Mutating an antibody Fv against a bacterial CN hydrolase domain-containing protein

Target sequence: MVIGFMICTEVMFTEWARHYGRQGVNILAVPRATPPHARWEVAPRMAAISSGAFVISSNHAGNQLFGGRGLIIDPDGEILAETSRQTPFVTAEIDLEVSAQAKKTYPRDVQE

Starting design: VH: QVQLQQSGPDVVRPGVSVKISCKGSGYDFTSPTFHWVKQSHAKSLEWIGVIYHGSGNTKYNQKFKGKAAITVDKSSSTAYLELARLTSEDSAIYYCASGRSIPYLKYWGQGTSVTVSS VL: DIVLTQSPATLSVTPGDSVSLSCRASQTINRNLHWYQQKSHESPRLLIKYAKTLVSGIPSRFSGSGSGTDFTLSINSVETEDFGMYFCQQNLNRLLTFGAGTKLELK

Modelled complex:
């Protein structure tokens, strides 16, 4: 199991997620502080797709300006679990082979 | 341990709808996925589709679009398969199944027999 | 669609025989192939994931091999509880398809 980290602004740069993926990272931890809007979930989902890794993305449980949800995302960008004010902690069971095999498929197998 | 308990067998007339349930329990994680699989009398297995319990997103085998609708009730961890406008070709055993992530089906329900007869 | 062709359709054996079941994909699927057993009047049971990985709790007489398009499930020294149907399944592009199955039966 190989774990990588990306902070909020770094997740907006897909080339960084892609480089982590080529280094064999299976899990990306991505702390965020964003409003509760679907647009702010595009980047962590794309990071999962670009890297072929699972993305575990926390979010600030704050006031009206912050309060987007935490996410667990699979290597195809599918949200497996999310937090809310009512369910602030979530867990998922994953198979790391999913990440290993995802790295061998489009677009993770395309050379730069 | 994960258990998937399906609703009992149905005998129905052609042209009506049927709704099958699958209640999951014993998870050590919060948001399982649910798949539906059809097994006809020829013993072949056909994947119908999947629903993600946490997000409610679905994907369908193209063959079953317009025939099948998959839903979930998050509060009861229960997935549903609705089959519309039944014909004799819909008579089969329908399984629900669950996995950690999509690529393979680790947990299976006991199956629900649907018989369409006039 | 990706088609999985299983052969033979039926395999008649005596307990103690060693056997191989074939699954061929219509295009490369890397190792995205999984094997299931279904005994009479039971639900399918996952045996092998990702072509080669034995699932916890499955007897070691079962093994899998292959990559790309040609895959094999092997049973070393068949036991009486092994009779039933065997299916392969692929998941490339998150669309699942199954082979038609191989029936393993007593000779």
């Amino acid at each position: 199991m190989v774990i990588g980290f990306m902070i909020c602004t770094e997740v907006m740069f897909t080339e960084w997620a892609r480089h982590y993926g080529r280094q064999g990272v299976n899990i990306l931890a991505v702390p965020r502080a964003t409003p509760p809007h679907a647009r702010w979930e595009v980047a962590p989902r794309m990071a999962a797709i670009s890297s072929g890794a699972f993305v575990i993305s926390s979010n600030h449980a704050g006031n009206q300006l912050f309060g987007g949800r935490g996410l667990i995302i699979d290597p195809d960008g599918e949200i497996l679990a999310e937090t809310s004010r009512q369910t602030p902690f979530v867990t998922a069971e994953i198979d790391l082979e999913v990440s290993a095999q995802a790295k061998k498929t489009y677009p993770r197998d395309v050379q730069e | 341990q994960v258990q998937l308990q399906q609703s009992g067998p149905d005998v129905v007339r052609p042209g009506v709808s049927v709704k099958i349930s699958c209640k999951g329990s014993g998870y050590d994680f919060t948001s399982p996925t649910f798949h539906w699989v059809k097994q006809s009398h020829a013993k072949s297995l056909e994947w119908i589709g999947v629903i993600y319990h946490g997000s409610g997103n679905t994907k369908y085998n193209q063959k079953f679009k317009g025939k099948a609708a998959i839903t979930v009730d998050k509060s009861s961890s229960t997935a549903y398969l609705e089959l519309a406008r039944l014909t004799s070709e819909d008579s089969a055993i329908y399984y629900c199944a669950s996995g950690r992530s999509i690529p393979y089906l680790k947990y299976w329900g006991q199956g629900t027999s649907v018989t369409v007869s006039s | 669609d990706i088609v999985l062709t299983q052969s033979p359709a039926t395999l008649s054996v005596t307990p103690g025989d060693s056997v191989s079941l074939s699954c061929r994909a219509s295009q490369t699927i890397n190792r995205n192939l999984h094997w299931y057993q279904q005994k009479s009047h039971e639900s399918p049971r996952l045996l092998i994931k990702y072509a080669k990985t034995l699932v916890s709790g499955i007897p070691s007489r079962f093994s899998g091999s292959g990559s790309g398009t040609d895959f094999t499930l092997s049973i070393n020294s068949v036991e009486t509880e092994d009779f039933g149907m065997y299916f392969c399944q692929q998941n490339l592009n998150r669309l699942l398809t199954f082979g038609a199955g191989t029936k393993l039966e007593l000779k």

The starting Fv lay across a largely acidic face of the target. Heavy-chain F29 rested on target T91, A92 and E93, heavy-chain Y52 on target E78 and L80, and light-chain Y50 on the target helix at E97, V98 and Q101. Salt bridges joined heavy-chain R100 to target E93, light-chain K49 to target D95, and light-chain R94 to target D76 and E78.

All structures and mutation effects were computed rather than measured. Numbering runs sequentially along each chain, and the parent sequence is the best design at the time of each step.

Step 1. Heavy-chain R100I replaced the CDR-H3 arginine paired with target E93, and light-chain V55L changed a residue with no steady contact. For this variant, predicted affinity improved, and both mutations were kept. I100 lay along target E93, I94 and D95, heavy-chain Y107 gained a hydrogen bond to E93, and L55 stayed clear of the target. Broader packing may have outweighed the lost salt bridge.

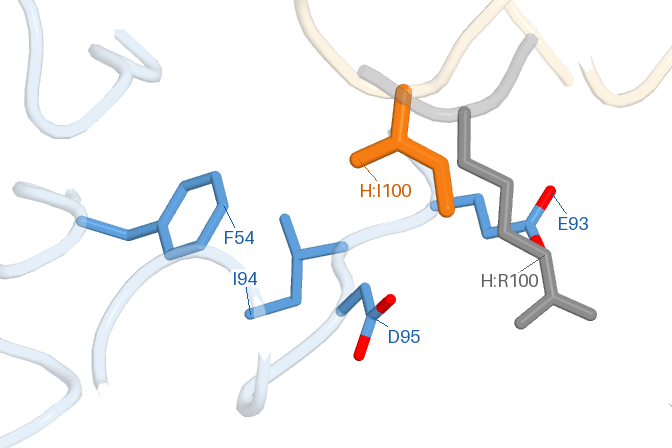
Heavy-chain R100I with target F54, E93, I94 and D95, showing the old side chain in gray, the new one in orange and the target in blue. Throughout, dashed lines are the polar contacts of just the one model drawn; only those that persist from model to model count as bonds in the text.

Step 2. Heavy-chain P32R and N57H were combined with light-chain Y50T. P32 had touched target L80, N57 had grazed E78, and Y50 had covered E97, V98 and Q101. The model suggested that these mutations hindered recognition. R32 formed a salt bridge with target E93 and H57 a hydrogen bond with E78, but the smaller T50 missed V98. The new polar contacts apparently did not make up for lost packing.

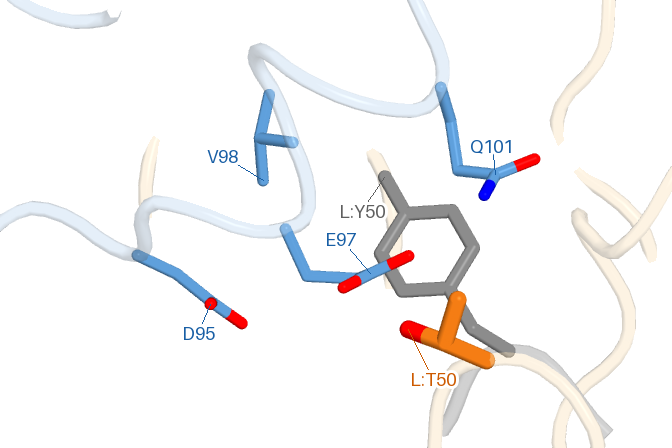
Light-chain Y50T with target D95, E97, V98 and Q101.

Step 3. Heavy-chain Y52N was made with light-chain K49R, L92N and R94N. Y52 had rested on target E78 and L80, K49 and R94 had paired with target D95 and D76 respectively, and L92 had no stable partner. The binder was predicted to hold on far more loosely than the parent sequence. It could not be placed reliably, so its contacts were unknown. Removing both an aromatic ring and a charge pair was a plausible cause.

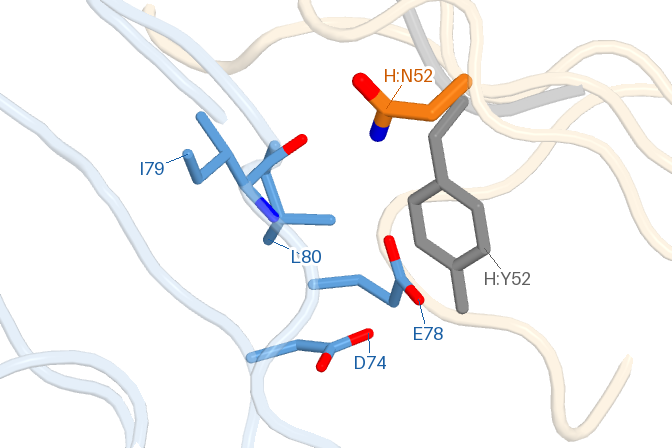
Heavy-chain Y52N with target D74, E78, I79 and L80, the variant overlaid on the earlier pose.

Step 4. Heavy-chain P103E and Y107R accompanied light-chain Y50R. P103 had sat against target V98, Y107 had hydrogen-bonded to E93, and Y50 had lined the helix. Against the parent sequence, predicted binding was far worse, and again no dependable pose emerged. Placing two charged side chains where rings had covered the nonpolar target V98 may have been costly.

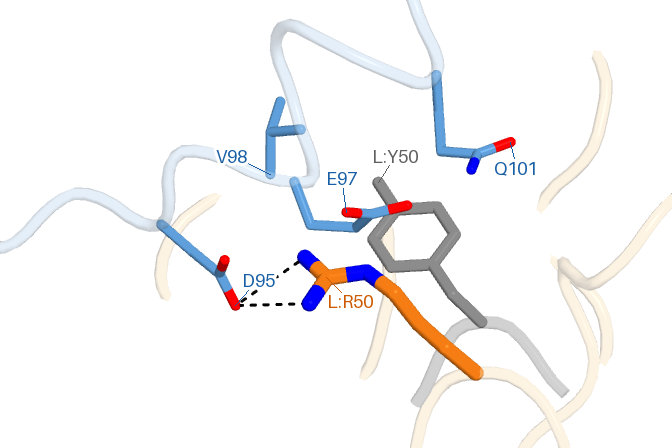
Light-chain Y50R with target D95, E97, V98 and Q101.

Step 5. Heavy-chain D28N and G54A were joined by light-chain R31E. D28 had grazed target T91, G54 had skimmed R69, I79, L80 and E82, and R31 had paired with E97. Carrying these, the binder was expected to attach more firmly, and all three were kept. E31 formed a salt bridge with target K104, A54 brushed I79 through E82, and N28 made no lasting contact. The reversed charge found a new partner, and removing D28 may have eased repulsion from the acidic surface.

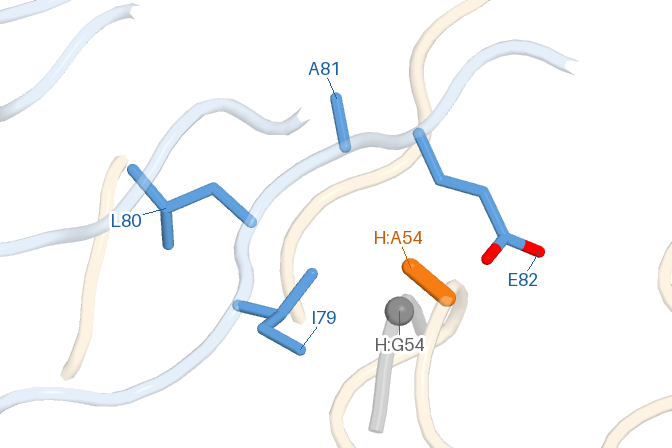
Heavy-chain G54A with target I79, L80, A81 and E82.

Step 6. Heavy-chain I100V and P103L were tested with light-chain Y50S. I100 had spanned target E93 to D95, P103 had touched V98, and Y50 had covered E97, V98 and Q101. Predicted affinity declined. L103 added target E97, but V100 lost D95, S50 only skimmed E97, and the salt bridge to K104 disappeared. The two shorter side chains probably left too little surface covered.

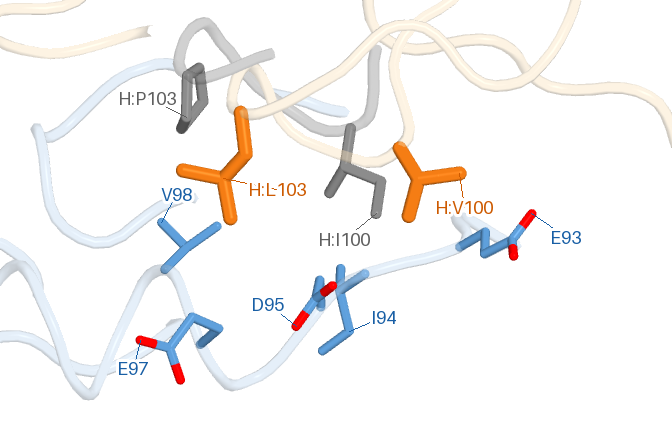
Heavy-chain I100V and P103L with target E93, I94, D95, E97 and V98.

Step 7. The heavy chain received P32Y, S101T and K106A. P32 had contacted target L80, S101 had hydrogen-bonded to D74, and K106 had paired with E93. The model suggested essentially unchanged recognition, and the parent sequence stayed. Y32 reached target L80, A92 and the T91 backbone, and T101 lay against D74 and L80. Target E93 lost its bonds to heavy-chain positions 106 and 107, so gains and losses may have cancelled.

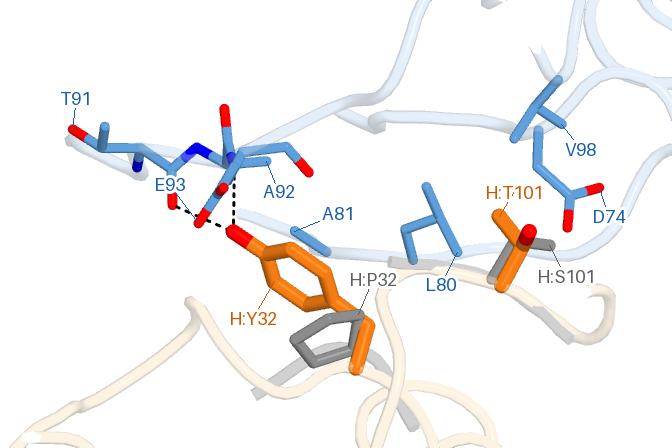
Heavy-chain S101T and P32Y with target D74, L80, T91, A92 and E93.

Step 8. Heavy-chain Y52R, I100V and P103W came with light-chain N32Y. Y52 had engaged target D74, E78 and L80, I100 had spanned E93 to D95, P103 had touched V98, and N32 had grazed Q101. The predicted hold was looser than that of the parent sequence. R52 paired with target E78 but gave up D74 and L80, and V100 kept only E93. Those losses perhaps outweighed W103 reaching target D76 and Y32 settling on Q101.

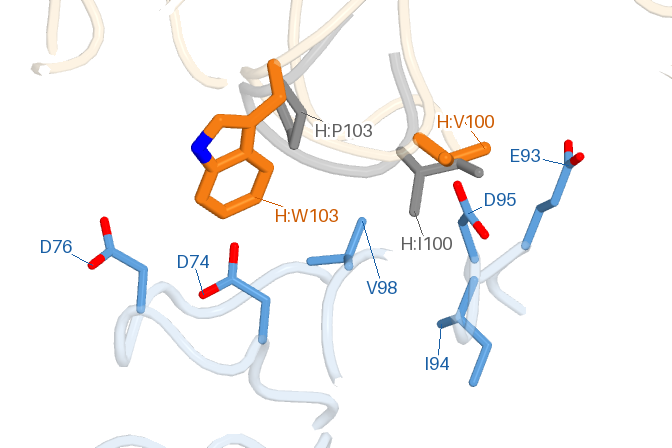
Heavy-chain I100V and P103W with target D76, E93, I94, D95 and V98.

Step 9. Heavy-chain Y52K and A54R were combined with light-chain N32K and Y50L. Y52 had engaged target D74, E78 and L80, and Y50 the helix, while A54 lay lightly on I79 through E82 and N32 on Q101. Relative to the parent sequence, computed binding was worse. In a shifted pose, K52 and K32 paired with target E78 and D76 respectively, R54 bonded to the backbone of E82, T87 and F89, and L50 lost Q101. The added charge pairs seemingly could not replace the two tyrosines.

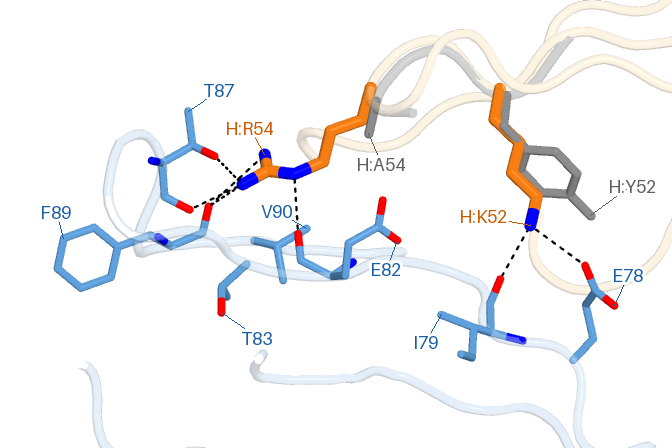
Heavy-chain A54R and Y52K with target E78, I79, E82, T87 and F89, the old binder overlaid on the new pose.

Step 10. Heavy-chain S101T and I102R were made with light-chain N30Y and N32Y. S101 had bonded to target D74, I102 had no steady partner, and N30 and N32 had only grazed K104 and Q101 respectively. The binder was expected to attach more firmly, and all four mutations were kept. The pose shifted, with T101 bonding to the target E93 backbone and R102 pairing with its side chain. Y30 and Y32 both lay on target T105 and bonded to the backbone of Y106 and A102 respectively. Tyrosine's reach and its mix of packing and hydrogen bonding probably suited this edge. However, S101T and N32Y had each appeared earlier in variants that brought no gain, so credit belonged to the combination.

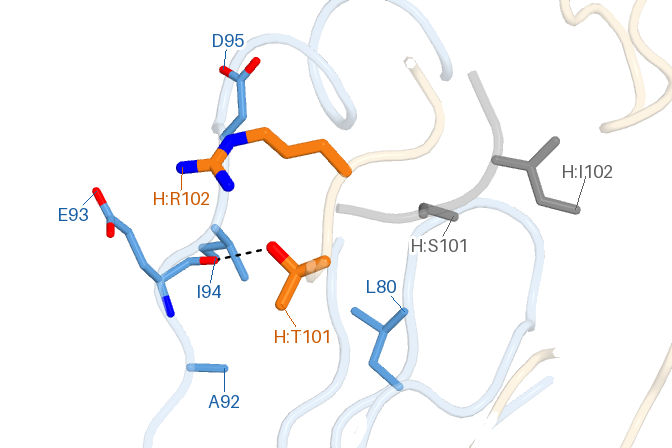
Heavy-chain S101T and I102R with target L80, A92, E93, I94 and D95, the old binder overlaid on the new pose.

Step 11. Heavy-chain F29L, K59R and T101Y accompanied light-chain Y50F. F29 had rested on target A81 and A92, K59 had paired with E78, T101 had bonded to the E93 backbone, and Y50 had lined the helix. Predicted affinity fell. R59 and F50 preserved their predecessors' contacts, whereas L29 moved to target T91 and Y101 traded the backbone bond for packing on L80 and A92. That made heavy-chain positions 29 and 101 the likelier causes.

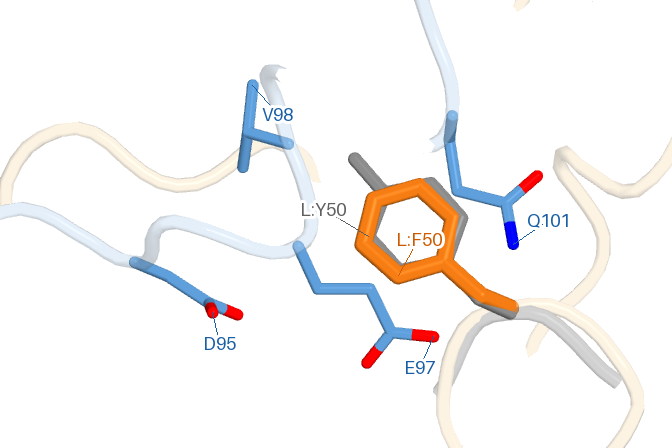
Light-chain Y50F with target D95, E97, V98 and Q101.

Step 12. Heavy-chain F29Q, S31N and R102Q were tested with light-chain Y30N. F29 had covered target A81 and A92, S31 had brushed L80, R102 had paired with E93, and Y30 had engaged T105 and Y106. The model suggested poorer recognition. Q29 and N31 had no stable contacts, N30 only skimmed target K104 and T105, and Q102 lay on D95 and V98. Losing two rings and a salt bridge probably accounted for the decline.

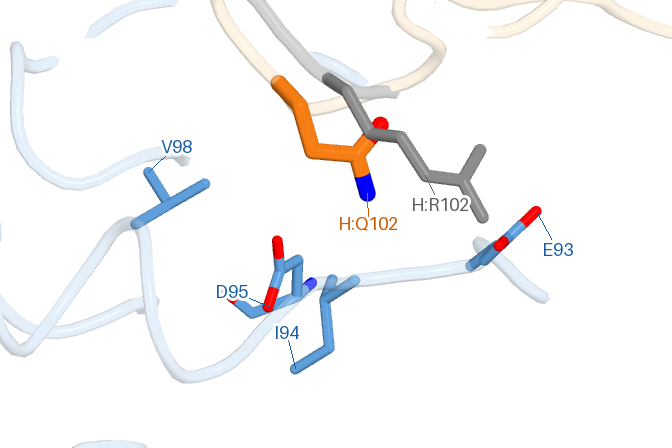
Heavy-chain R102Q with target E93, I94, D95 and V98.

Step 13. The heavy chain received F29Y, N57L and P103M. F29 had sat on target A81 and A92, N57 had grazed E78, and P103 had touched V98. The binder was predicted to hold on more loosely than the parent sequence. M103 kept target V98, L57 lost contact, and Y29 moved to E93. The salt bridge to target E78 and the E93 backbone bond also vanished. The added hydroxyl may have suited the two alanines poorly.

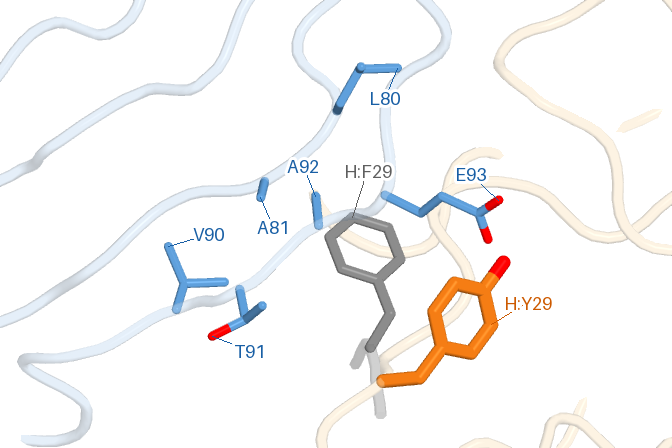
Heavy-chain F29Y with target L80, A81, T91, A92 and E93.

Step 14. The light chain received Y30F and R94Y. Y30 had rested on target T105 and bonded to the Y106 backbone, while R94 had paired with D74 and D76. Compared with the parent sequence, predicted binding was far worse. The pose shifted, F30 only brushed target T105, and Y94 found no steady partner. Phenylalanine lacks a hydroxyl and tyrosine a positive charge, so two polar anchors were probably lost together.

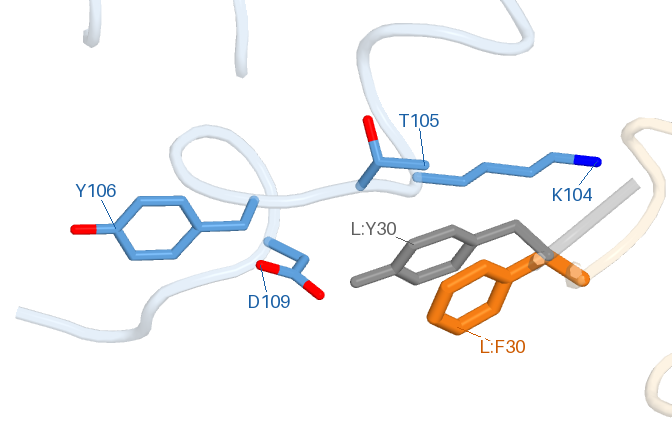
Light-chain Y30F with target K104, T105, Y106 and D109.

Step 15. Heavy-chain F29L and S55T came with light-chain Y32P. F29 had covered target A81 and A92, S55 had skimmed I79, and Y32 had engaged Q101, A102 and T105. The binder was expected to attach far less firmly. L29 moved to target T91 and E93 and T55 settled on I79, but P32 made no lasting contact and light-chain Y50 lost target V98. Proline could not match the tyrosine's reach and may have distorted CDR-L1.

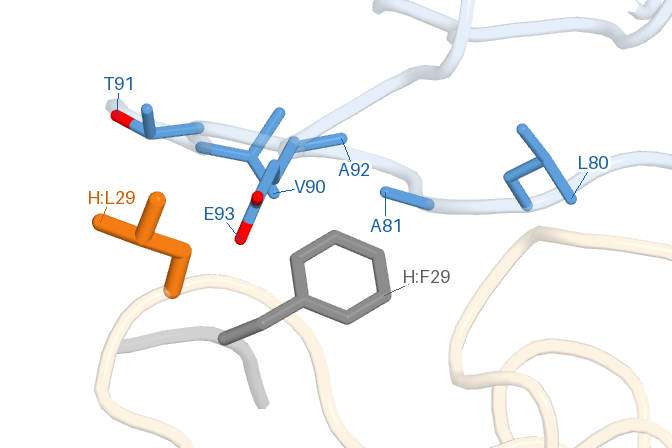
Heavy-chain F29L with target L80, A81, T91, A92 and E93.

Step 16. Heavy-chain S31A was combined with light-chain K49V and Y50D. S31 had brushed target L80, K49 had paired with D95 and E97, and Y50 had covered E97, V98 and Q101. Predicted affinity dropped sharply. In a shifted pose, A31 and V49 had no stable contacts and D50 sat close to target D95. Two salt bridges had given way to a pair of like charges, a likely source of repulsion.

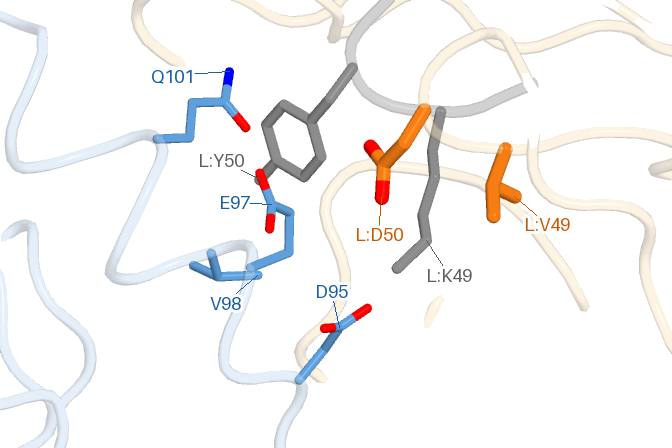
Light-chain Y50D and K49V with target D95, E97, V98 and Q101.

The best design came from step 10, with a confidently modelled interface and far better predicted binding than the start. It carried heavy-chain D28N, G54A, R100I, S101T and I102R, and light-chain N30Y, R31E, N32Y and V55L.

Final design: VH: QVQLQQSGPDVVRPGVSVKISCKGSGYNFTSPTFHWVKQSHAKSLEWIGVIYHASGNTKYNQKFKGKAAITVDKSSSTAYLELARLTSEDSAIYYCASGITRPYLKYWGQGTSVTVSS VL: DIVLTQSPATLSVTPGDSVSLSCRASQTIYEYLHWYQQKSHESPRLLIKYAKTLLSGIPSRFSGSGSGTDFTLSINSVETEDFGMYFCQQNLNRLLTFGAGTKLELK

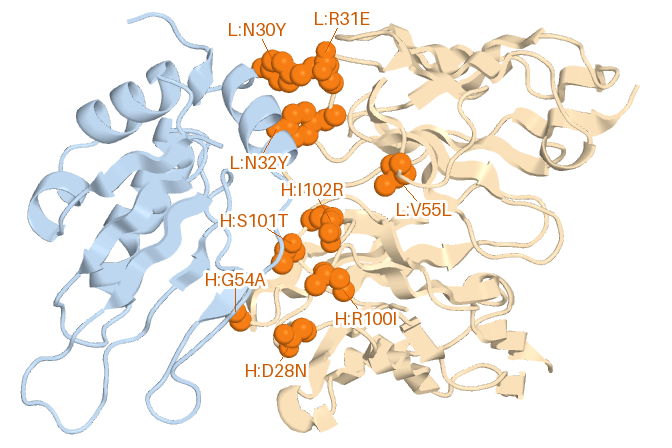
The final complex, with the target in pale blue, the binder in pale orange and side chains that differ from the start as orange spheres.

Because mutations always came in groups, preferences at single positions remain inferences. The predictions favored positive side chains facing the target's acids: light-chain R94 at D74 and D76, light-chain K49 at D95 and E97, heavy-chain K59 at E78 and heavy-chain R102 at E93. Near target K104, they favored an acid, light-chain E31.

They also favored light-chain tyrosines at 30, 32 and 50 along target E97 to Y106, heavy-chain Y52 on E78, and heavy-chain F29 on A81 and A92. Compact heavy-chain residues completed the interface, with A54 on target I79 and A81, T101 at the E93 backbone and P103 on V98. The unvaried heavy-chain Y104 bonded to target D95.

The predictions argued against removing the positive charge at light-chain 49 or 94, placing an acid beside target D95, or trading the contacting rings for small or charged residues. Every variant that replaced heavy-chain F29, Y52 or P103, or light-chain Y50, was predicted to bind less well, even when it gained salt bridges.